User: The target is a bacterial transposase: MARRKFDKQFKNSAVKLILEEGYSVKEVSQELEVHANSLYRWVQEVEEYGESAFPGNGTALADAQHKIKLLEKENRYLQEELELLKKFRVFLKRSK

The starting minibinder is: EEEEEEEEEEEEEEEEELYYAMRRIRRLQRRYRLRKKAKEKIKKAIKKFFENGPNPEAGKKTLKEIDEVLEEFAEEVRKVLQ

Expert: All structures and effects on binding here come from computational prediction, not measurement.

User: True or false: changing the binder's glutamate 17 to valine, leucine 18 to tyrosine and tyrosine 32 to asparagine weakens predicted binding.

Expert: False; it barely shifts, so the starting design remains the parent sequence. In the binder's first helix, Val17 still touches target Leu61, and Tyr18 reaches target Pro55 as well as Ala60. Binder Asn32 gives up target Glu74 but hydrogen-bonds to Asn75 and the Leu71 backbone. Gains and losses may cancel.

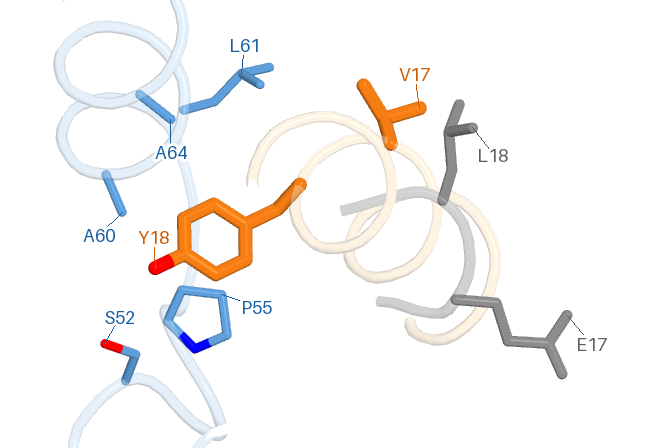
Leucine 18 to tyrosine and glutamate 17 to valine near target Pro55, Ala60 and Leu61, with old side chains gray, new ones orange and target residues blue. Throughout, dashed lines are the polar contacts of just the one model drawn; the description keeps to bonds found in a majority of the models.

User: Is tyrosine 32 to histidine harmful or helpful to the complex?

Expert: Harmful, by prediction. The smaller, more polar ring keeps target Leu78 and a backbone hydrogen bond with Asn75, but stops packing against Glu74 and Asn75. That may be the cost, although the previous mutant also lost the Glu74 contact with no net penalty.

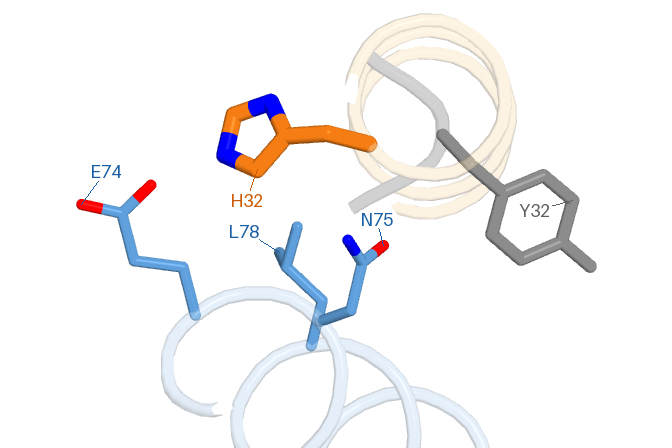
Tyrosine 32 to histidine beside target Glu74, Asn75 and Leu78.

User: I only have budget for mutants that improve binding. Does aspartate 67 to asparagine qualify?

Expert: It qualifies; predicted binding goes up. On the binder's second helix, Asp67 has no steady partner, whereas the neutral amide of Asn67 hydrogen-bonds to target Arg89. Binder Phe49 also trades target Lys96 for Phe88 and Phe91, plausibly better company for an aromatic ring. The edit joins the parent sequence.

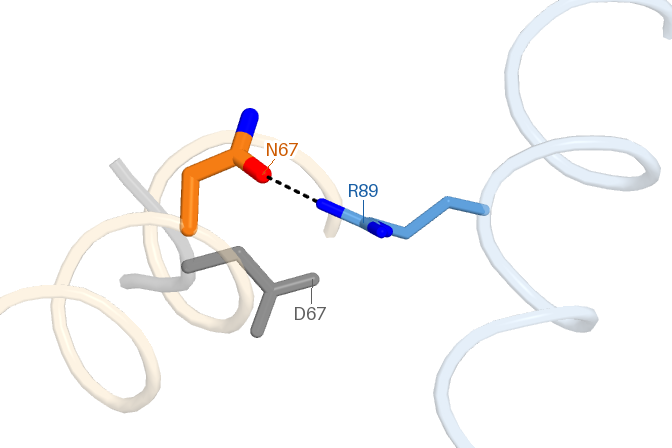
Aspartate 67 to asparagine beside target Arg89.

User: After alanine 38 to phenylalanine, does binding go down?

Expert: Yes, predicted binding drops sharply. Either side chain at this first-helix position only grazes target Leu82, so the added bulk buys no packing. Elsewhere, contacts with target Arg41, Leu85 and Phe91 are lost, suggesting that the ring disturbs the wider fit.

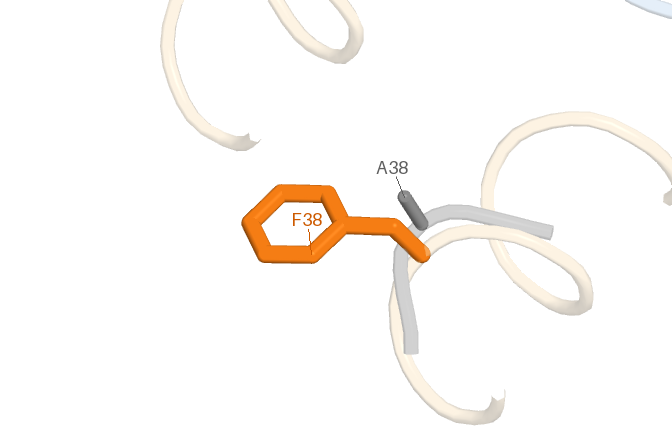
Alanine 38 to phenylalanine, with no target residue close enough to draw.

User: True or false: combining glutamate 6 to threonine, leucine 18 to methionine and alanine 21 to threonine makes a weaker binder.

Expert: True, it is predicted to be much weaker. Binder position 6 lets go of target Arg3, Met18 adds target Leu61, and Thr21 presses against target Leu61, Ala64 and Ile68, which alanine only brushes. The binder shifts, and its Phe49 loses target Phe88 and Phe91. Crowding by the branched Thr21 is possible, but no edit is isolated.

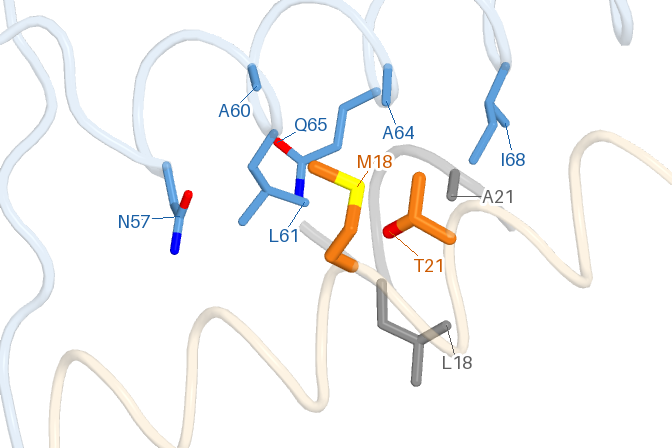
Leucine 18 to methionine and alanine 21 to threonine near target Ala60, Leu61, Ala64 and Ile68.

User: Does isoleucine 25 to threonine help or harm the complex?

Expert: It harms the modelled complex badly. Binder Ile25 nestles among target Ala64, Lys67, Ile68 and Leu71. Threonine keeps only the lysine contact, and the binder repositions. This largely hydrophobic patch probably needs a larger, nonpolar side chain.

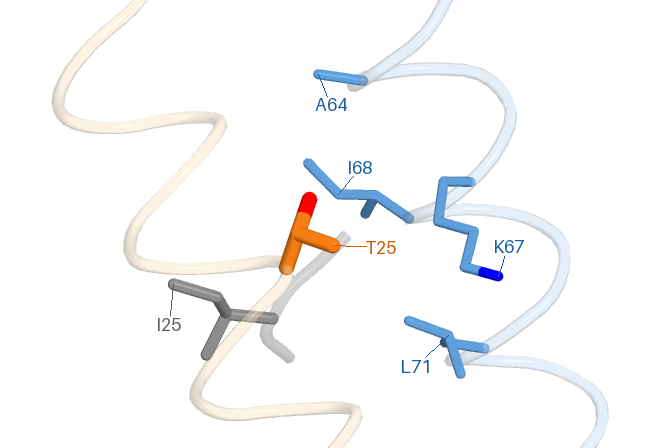
Isoleucine 25 to threonine facing target Ala64, Lys67, Ile68 and Leu71.

User: Does arginine 31 to isoleucine earn a place in my budget?

Expert: It does; computed binding rises, and the edit enters the parent sequence. Both side chains merely skim target Asn75. Neighboring binder Tyr32 gains packing on that asparagine, while salt bridges to target Arg3 and Arg41 disappear. These contacts do not clearly explain the gain.

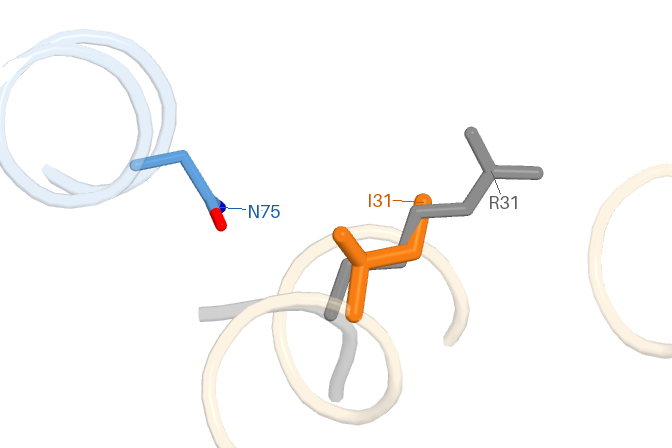
Arginine 31 to isoleucine near target Asn75.

User: With glutamate 13 to aspartate, glutamate 14 to alanine and leucine 28 to phenylalanine, does binding fall?

Expert: Yes, steeply in the prediction. Binder position 13 still has no steady partner, and Ala14 gains target Asn57. Binder Phe28 keeps leucine's contacts with target Ile68, Leu71, Glu72 and Asn75, but packing on target Glu81 and Leu82 is lost farther along. The ring may fit poorly, or aspartate may destabilize the helix; their effects cannot be separated.

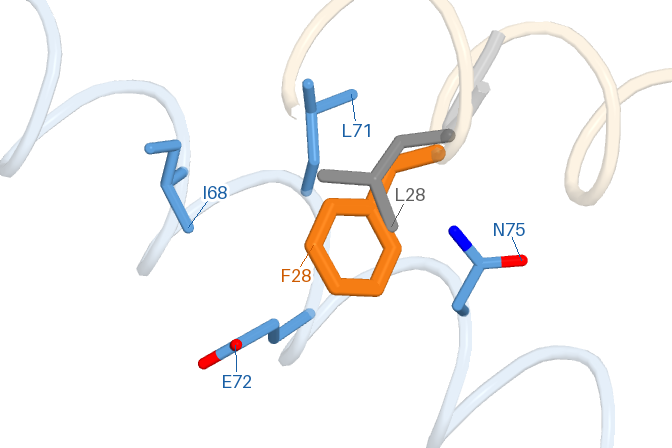
Leucine 28 to phenylalanine against target Ile68, Leu71, Glu72 and Asn75.

User: True or false: tyrosine 32 to alanine, arginine 35 to lysine and lysine 39 to isoleucine together weaken binding.

Expert: False, predicted binding strengthens, and all three pass into the parent sequence. Binder Ile39 gives up lysine's salt bridge to target Glu81 but extends its packing from target Leu78 and Glu81 to Leu82 and Leu85, a stretch suited to a hydrophobic side chain. Binder Lys35 keeps hydrogen bonds to target Asn75 and Gln79, while Ala32 retains little of tyrosine's contact. New salt bridges link binder Lys36 to target Glu74 and binder Lys43 to target Glu81. The credit belongs to the combination.

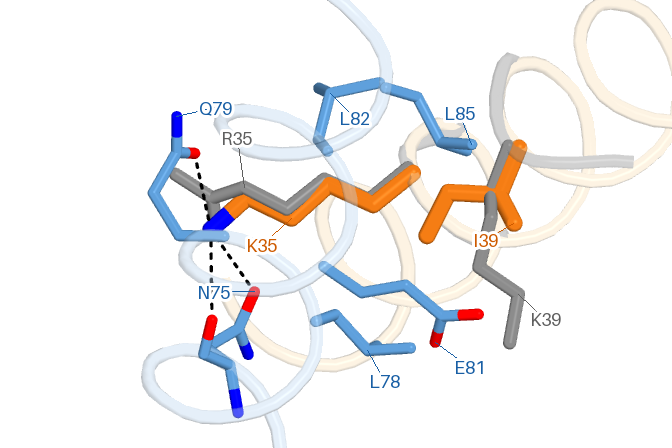
Arginine 35 to lysine and lysine 39 to isoleucine along target Asn75, Leu78, Gln79, Glu81, Leu82 and Leu85.

User: Is glutamate 17 to arginine harmful or helpful?

Expert: Neither; the prediction is roughly neutral, so the parent sequence stands. Both side chains lie against target Leu61, which suggests that charge matters little here.

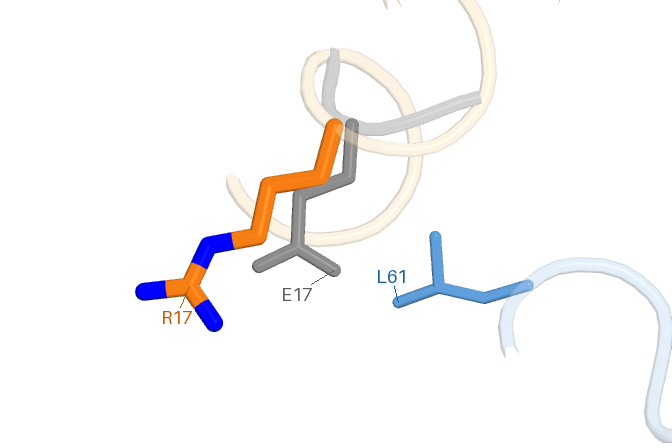
Glutamate 17 to arginine beside target Leu61.

User: If I only pay for improvements, does phenylalanine 49 to tyrosine qualify?

Expert: It doesn't; expected binding is flat. Either ring rests against target Phe88, Phe91 and Leu92, and the added hydroxyl finds no hydrogen-bond partner on the target.

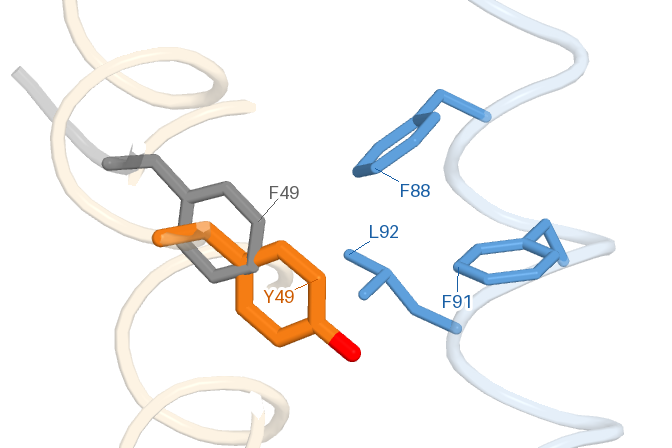
Phenylalanine 49 to tyrosine among target Phe88, Phe91 and Leu92.

User: After glutamate 9 to threonine, glutamate 15 to aspartate and phenylalanine 50 to tyrosine, does binding decline?

Expert: No, it is predicted to stay level, and the edits are not kept. Binder position 9 has no steady contact either way, and Tyr50 preserves the contact with target Phe88. The binder's shorter Asp15 loses the salt bridge to target Arg41, apparently at little cost.

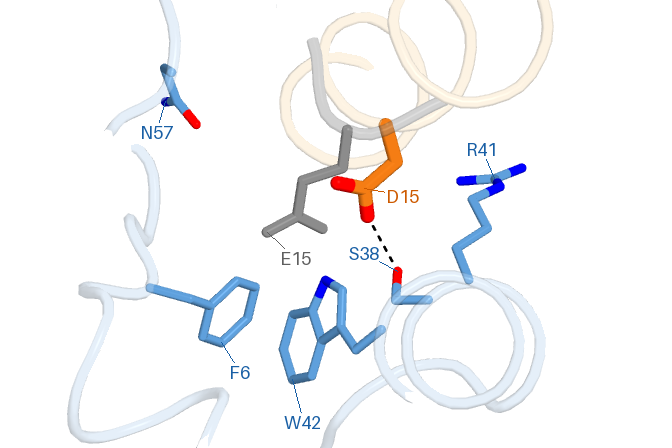
Glutamate 15 to aspartate near target Arg41 and Trp42.

User: True or false: glutamate 14 to tyrosine makes a weaker binder.

Expert: False; computed binding hardly moves, leaving the parent sequence unchanged. Where glutamate has no steady partner, tyrosine lies against target Gly58 and Leu61 and hydrogen-bonds to their backbones. Extra contacts need not bring a gain.

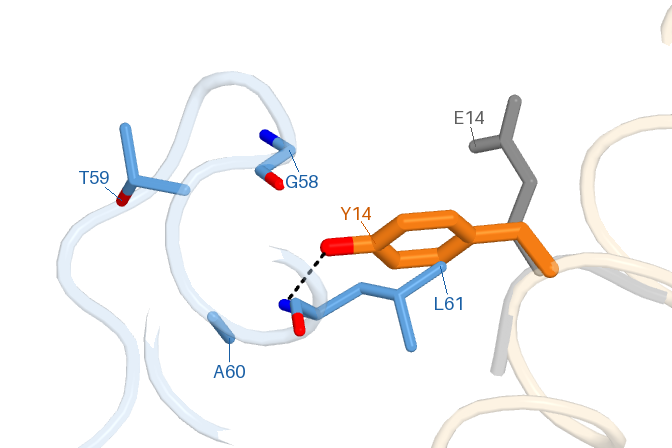
Glutamate 14 to tyrosine beside target Gly58 and Leu61.

User: Is proline 56 to serine helpful or harmful?

Expert: Harmful in the prediction. Pro56, in the binder's second helix, just brushes target Lys96, and serine makes no lasting contact. Binder Phe49 loses target Phe88 and Phe91, and binder Thr62 loses target Leu92. Proline's rigidity may help position the residues on either side.

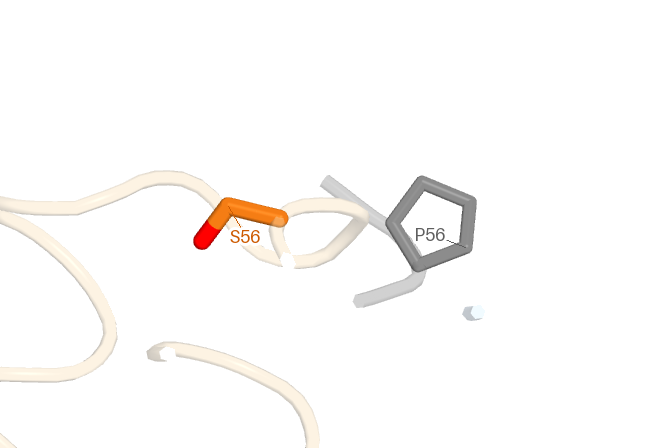
Proline 56 to serine, with no target residue near enough to show.

User: Would glutamate 15 to isoleucine qualify for my budget?

Expert: It wouldn't; modelled binding is about the same. A salt bridge to target Arg41 gives way to packing on target Tyr40, and the binder shifts, its Glu6 meeting target His35. This region seems to accept alternative arrangements.

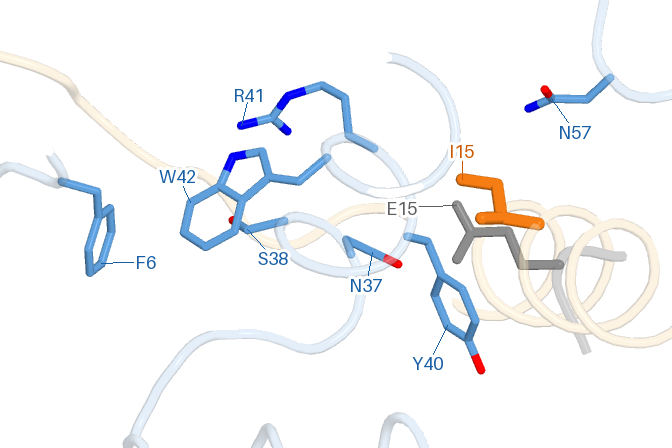
Glutamate 15 to isoleucine near target Tyr40 and Arg41.

User: Does binding go down with glutamate 14 to tyrosine, lysine 48 to glycine and glutamate 68 to aspartate?

Expert: No, predicted binding holds level, so the parent sequence stays. Binder Tyr14 again engages target Gly58 and Leu61, while binder positions 48 and 68 have no steady target contact before or after. New contacts with target Arg4, Phe6 and Trp42 bring no net benefit.

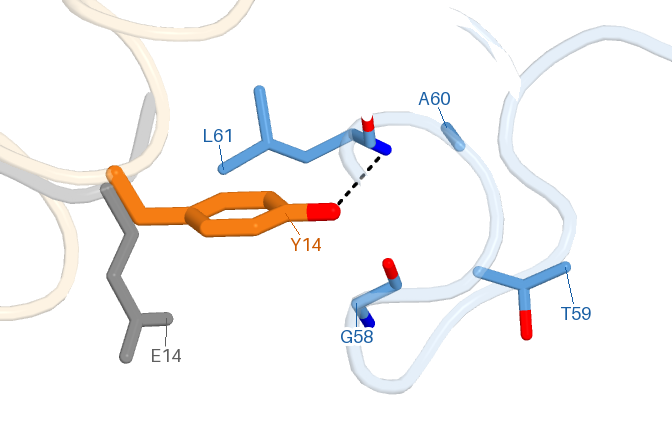
Glutamate 14 to tyrosine in the combined mutant, near target Gly58 and Leu61.

User: Which design is best overall, and what does this target want?

Expert: The best carries arginine 31 to isoleucine, tyrosine 32 to alanine, arginine 35 to lysine, lysine 39 to isoleucine and aspartate 67 to asparagine. It is predicted to bind far better than the start, with a confidently modelled interface.

Its sequence is: EEEEEEEEEEEEEEEEELYYAMRRIRRLQRIARLKKKAIEKIKKAIKKFFENGPNPEAGKKTLKEINEVLEEFAEEVRKVLQ

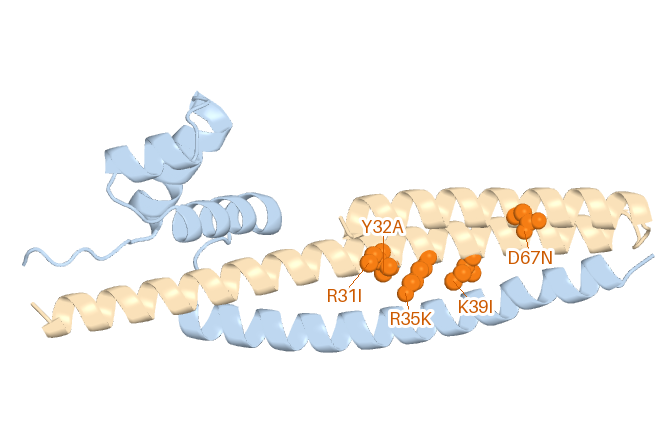
The final complex, with the target pale blue, the binder pale orange and side chains that differ from the start as orange spheres.

The predictions favor a hydrophobic stripe along the target's helix from Ala64 to Leu92. On the binder, that means aliphatic side chains at Ile25, Leu28, Ile39, Ile42 and Ile46, then aromatic rings at 49 and 50. Polar partners accompany it: binder Lys35 for target Asn75 and Gln79, binder Asn67 for target Arg89, and binder Arg24, Lys36 and Lys43 for target Glu72, Glu74 and Glu81. Isoleucine is preferred to arginine at binder position 31 despite little contact.

They disfavor threonine at binder position 25 and phenylalanine at 38 strongly, and histidine at 32 and serine at 56 less so. Larger side chains at 21 and 28 are suspect, though seen only alongside other edits. Added contacts around binder positions 14 to 18 offer little predicted gain.